User: My target is the PRD domain of the Bacillus subtilis transcription antiterminator LicT: NIINITKVMQEILSIVKYHFKIEFNEESLHYYRFVTHLKFFAQRLFNGTHMESQDDFLLDTVKEKYHRAYECTKKIQTYIEREYEHKLTSDELLYLTIHIERVVKQA

My starting binder is an antibody Fv: VH: QVQLVQSGAEVKKPGASVKVSCKASGYLSKDASFNWMRQAPGQGLEWMGWIKDKDGETTYADKFQGRVTFTLDTSISTAYMELSRLRSDDTAVYYCARMVSIGDGKALAKWGQGTLVTVSS VL: DVVMTQSPLSLPVTLGQPASISCRSSQSLVDSKGNNQLHWYLQKPGQSPQLLIYLASNRDWGVPDRFSGSGSGTDFTLKISRVEAEDVGVYYCMQNLDDRVTFGQGTKLEIK

Where do they meet?

Advisor: Mainly along the target's helical stretch from K75 to Y84 and the following loop, bearing E85 and K87. Numbering is sequential along each chain. All structures and binding changes here are predictions, not measurements.

User: Is complex formation favoured or disfavoured by heavy-chain L28K, A32N and S101Y?

Advisor: L28 and A32 graze target E85, while S101 rests against target K87. Formation is predicted to be disfavoured, so the starting design remains the template. K28 and N32 both engage E85, but Y101 hardly reaches K87. Tyrosine may fit poorly, though no substitution is isolated.

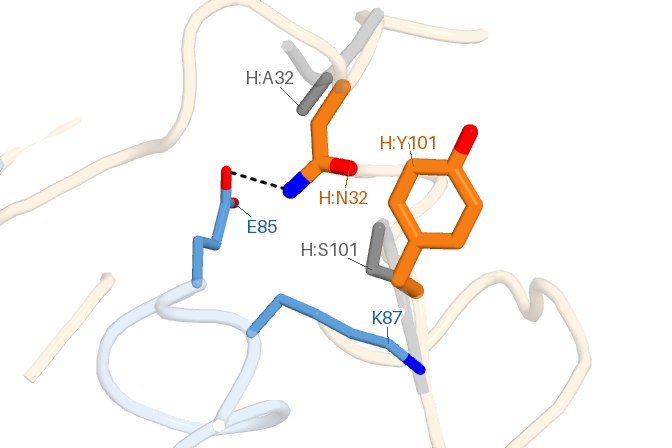
Heavy-chain S101Y and A32N near target E85 and K87, with old side chains gray, new ones orange and target residues blue. In every panel, a dashed line is a polar contact in that particular model; only those that persist from model to model count as bonds in the text.

User: What would you expect from heavy-chain D55N, S101A and K106I?

Advisor: Only S101 has a steady contact, with target K87. Expect roughly unchanged binding; the template stays. A101 merely brushes target E81 and K87, and the other two make no lasting contact, suggesting serine's packing contributes little.

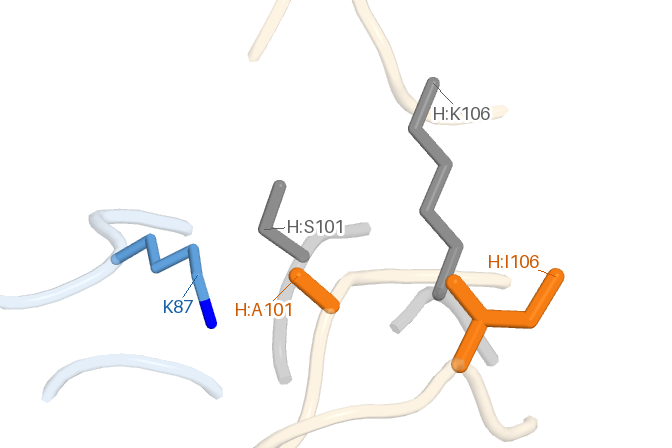
Heavy-chain S101A and K106I, with target K87.

User: How do heavy-chain S29H and light-chain Y54H and D60S affect recognition?

Advisor: S29's backbone hydrogen-bonds to target E85, Y54 hydrogen-bonds to target T78, and D60 forms a salt bridge with target R82. Predicted recognition is essentially the same, and the template stands. H54 loses its bond, but H29 keeps the backbone bond and S60 hydrogen-bonds to R82, perhaps limiting the cost.

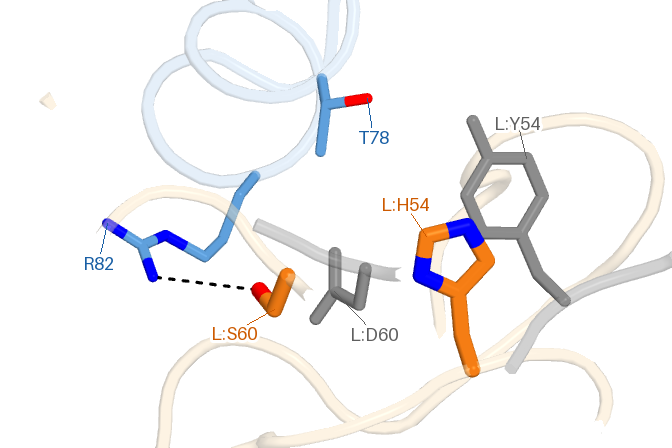
Light-chain D60S and Y54H near target T78 and R82.

User: Does heavy-chain Y27M favour or disfavour the complex?

Advisor: Y27 lies against target F46 and Y84. The modelled complex is slightly favoured, and this variant becomes the template. M27 contacts target L45 and F46; its flexible, nonpolar side chain may suit that hydrophobic patch better.

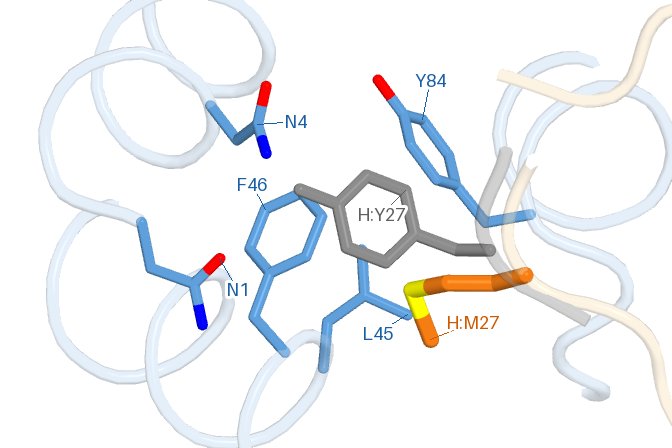
Heavy-chain Y27M near target L45, F46 and Y84.

User: What should I expect from heavy-chain L28H and I102Y with light-chain W61T?

Advisor: L28 grazes target E85, I102 grazes target T78 and E81, and W61 covers target I15, T78, Y79 and R82. Expect stronger binding, probably; all three enter the template. H28 packs against E85. Y102 lies along T78, E81 and R82, hydrogen-bonding to R82 and T78's backbone. T61 hydrogen-bonds to T78 and target K75's backbone. Hydroxyl groups plausibly suit this polar helix face, though the substitutions share the credit.

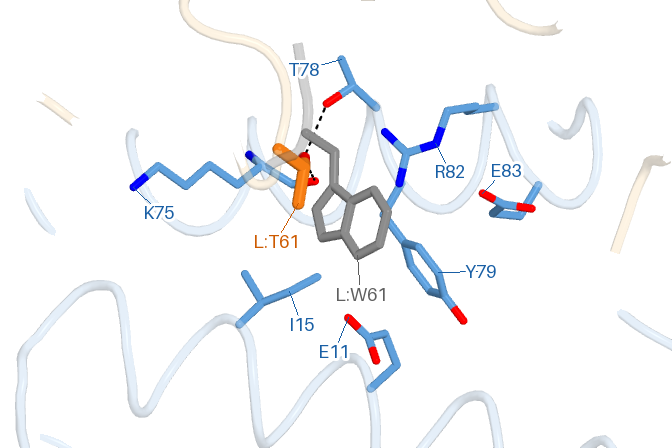
Light-chain W61T near target I15, K75, T78, Y79 and R82.

User: How does reverting with light-chain T61W affect recognition?

Advisor: T61 touches target I15 and bonds to target K75 and T78. Predicted recognition suffers slightly, so threonine stays. Tryptophan contacts I15 and K75 without either hydrogen bond, suggesting those bonds offer at most a small advantage.

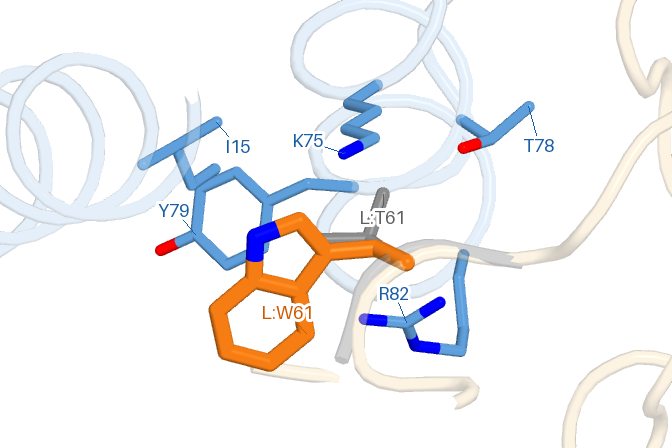
Light-chain T61W near target I15, K75 and T78.

User: Is formation favoured or disfavoured by heavy-chain H28L and Y102L with light-chain T61W?

Advisor: H28 touches target E85, while Y102 and T61 hydrogen-bond to the target helix. Predicted formation is about unchanged, and the template holds. Those bonds vanish and L28 only skims E85, but L102 packs against target E81 and R82, and W61 against target I15, Y79 and R82. Packing may compensate.

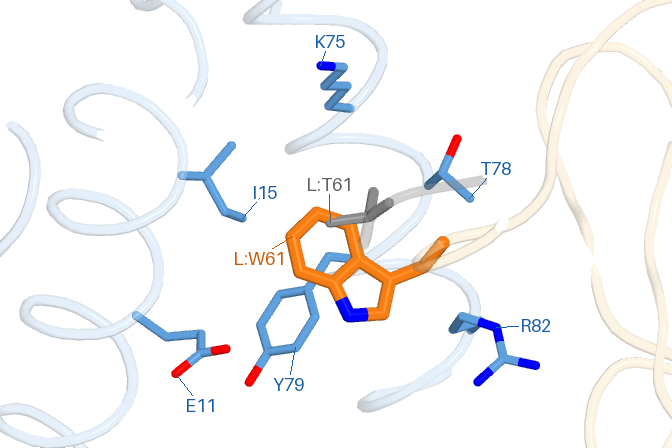
Light-chain T61W near target I15, Y79 and R82.

User: What would you expect from heavy-chain H28K, A32Y and R98Y?

Advisor: All three original residues meet target E85: H28 by packing, A32 marginally, R98 through a salt bridge. Expect much weaker binding; the template is retained. No reliable bound structure emerges. Losing the salt bridge is a plausible cause, though the other substitutions could contribute.

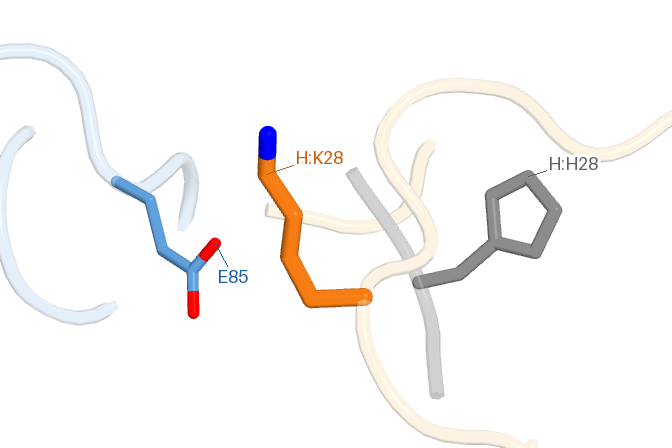
Heavy-chain H28K with target E85, the old binder superimposed on the new pose.

User: What happens to recognition with heavy-chain S101H and Y102L plus light-chain T61W?

Advisor: S101 bonds to target E81 and touches target K87; Y102 and T61 bond to the helix. Recognition is predicted to suffer, so none is kept. All three replacements still pack against the target but lose their hydrogen bonds. The combined loss may matter more than histidine itself.

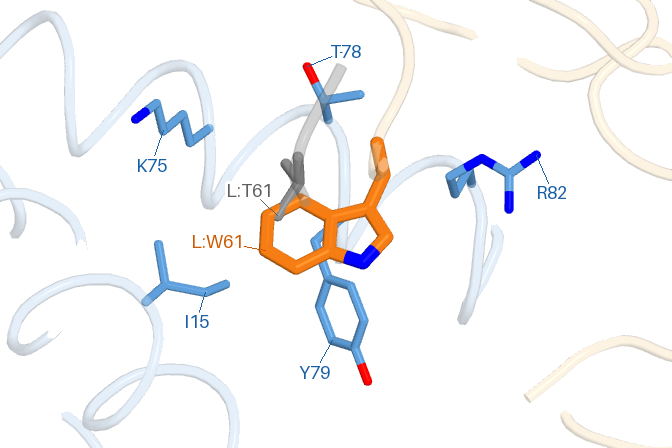
Light-chain T61W beside target I15, T78, Y79 and R82.

User: Is the complex favoured or disfavoured by light-chain N58K?

Advisor: N58 hydrogen-bonds to target K74. The computed complex is strongly disfavoured, so asparagine stays. The variant cannot be placed reliably, but a longer, positive side chain would plausibly break that bond and repel K74.

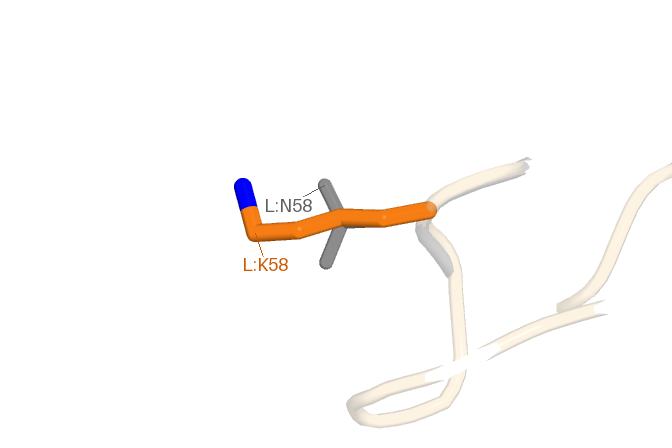
Light-chain N58K, with the old binder superimposed on the new pose.

User: What should I expect from heavy-chain G56R and Y102L with light-chain T61W?

Advisor: G56 has no stable target contact; Y102 and T61 bond to the helix. Expect weaker binding, likely, leaving the template unchanged. L102 and W61 again pack without hydrogen bonds, and R56 finds no partner. That pair is tolerated alongside heavy-chain H28L, so the contacts do not fully explain this decline.

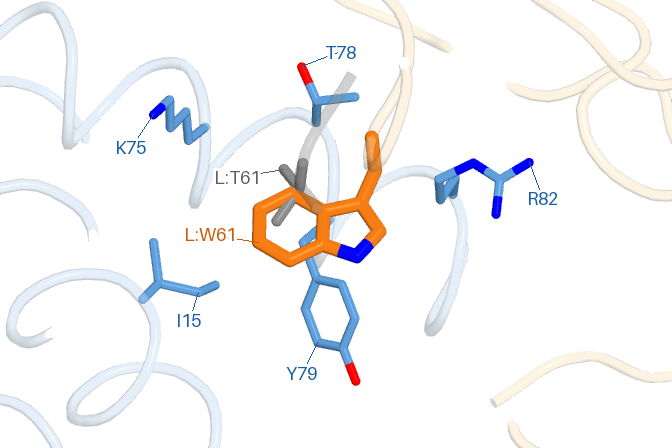
Light-chain T61W near target I15, K75 and Y79.

User: Could you explain the effect of heavy-chain R98K on recognition?

Advisor: R98 forms the salt bridge with target E85. Predicted recognition suffers greatly, so arginine stays. There is no dependable pose to inspect. Since lysine is also positive, arginine's reach and forked hydrogen-bonding group probably matter beyond charge alone.

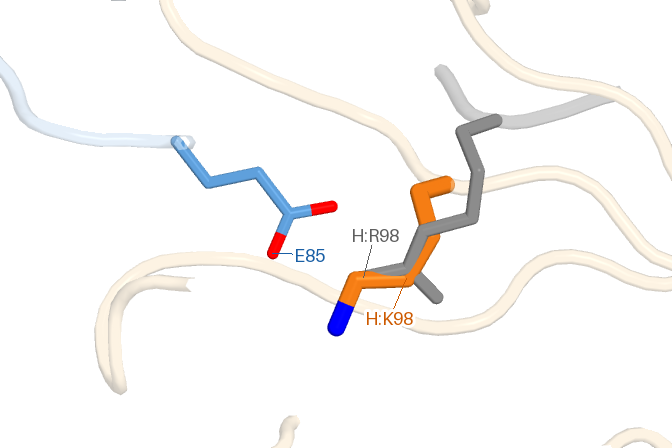
Heavy-chain R98K with target E85.

User: Do heavy-chain H28L and S101H with light-chain Q37Y favour or disfavour formation?

Advisor: H28 touches target E85, S101 meets target E81 and K87, and Q37 has no steady partner. Formation is predicted to be favoured, making this variant the template. L28 skims E85, H101 keeps only K87, and Y37 makes no lasting contact. Elsewhere, heavy-chain M27 gains packing against target F46, and light-chain T61 against target Y79. The benefit may be indirect, as the substituted residues' own contacts do not explain it.

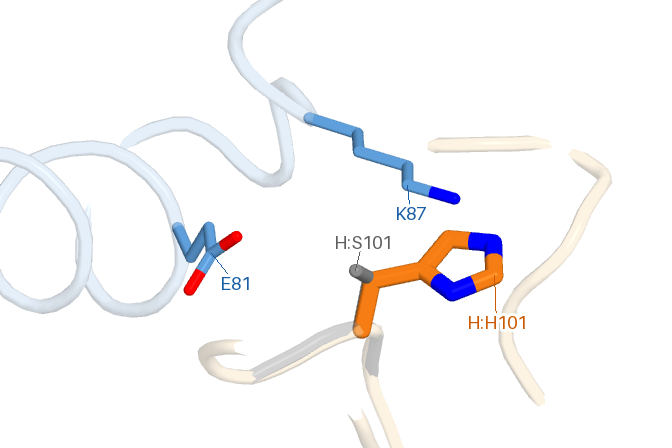
Heavy-chain S101H near target E81 and K87.

User: What would you expect from light-chain T61W on this template?

Advisor: T61 contacts target I15, K75 and Y79, with hydrogen bonds to K75 and T78. Expect roughly unchanged binding; threonine is kept. W61 loses both bonds but adds packing against target R82, apparently an even trade.

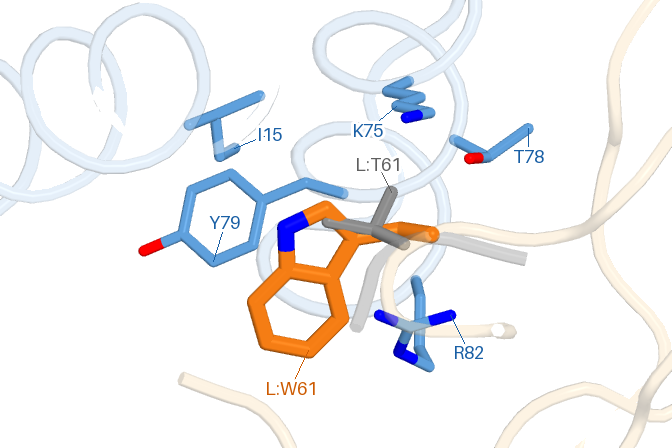
Light-chain T61W near target I15, K75, Y79 and R82.

User: Which design is best overall?

Advisor: The current template, predicted to bind far better than the start, carries heavy-chain Y27M, S101H and I102Y with light-chain Q37Y and W61T: VH: QVQLVQSGAEVKKPGASVKVSCKASGMLSKDASFNWMRQAPGQGLEWMGWIKDKDGETTYADKFQGRVTFTLDTSISTAYMELSRLRSDDTAVYYCARMVHYGDGKALAKWGQGTLVTVSS VL: DVVMTQSPLSLPVTLGQPASISCRSSQSLVDSKGNNYLHWYLQKPGQSPQLLIYLASNRDTGVPDRFSGSGSGTDFTLKISRVEAEDVGVYYCMQNLDDRVTFGQGTKLEIK

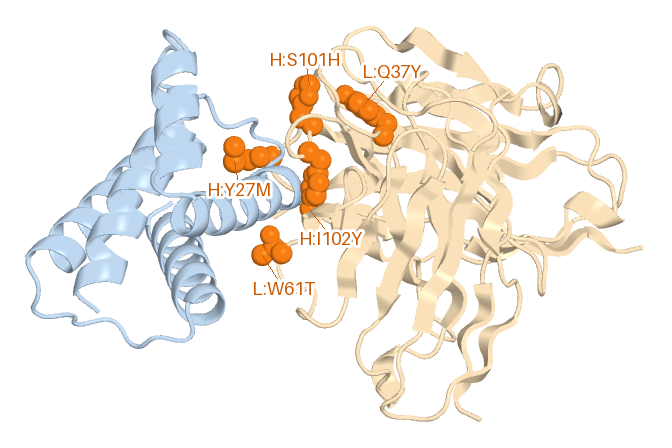
The final complex, target pale blue and binder pale orange, with side chains differing from the start as orange spheres.

User: What does this target want from a binder?

Advisor: The predictions most clearly favour heavy-chain R98 opposite target E85 and light-chain N58 opposite target K74. Avoid lysine at either binder position.

Along the target helix, they favour packing combined with hydrogen bonding: heavy-chain Y102, although never tested alone, and light-chain T61, whose edge over tryptophan is slight at best. Nonpolar heavy-chain M27 is mildly preferred beside target L45 and F46. The best design also keeps salt bridges from heavy-chain K110 to target E83 and light-chain D60 to target R82, though the latter appears replaceable. Heavy-chain position 101 accepts serine, alanine or histidine depending on context, but avoid stripping its hydrogen bond together with those of Y102 and T61.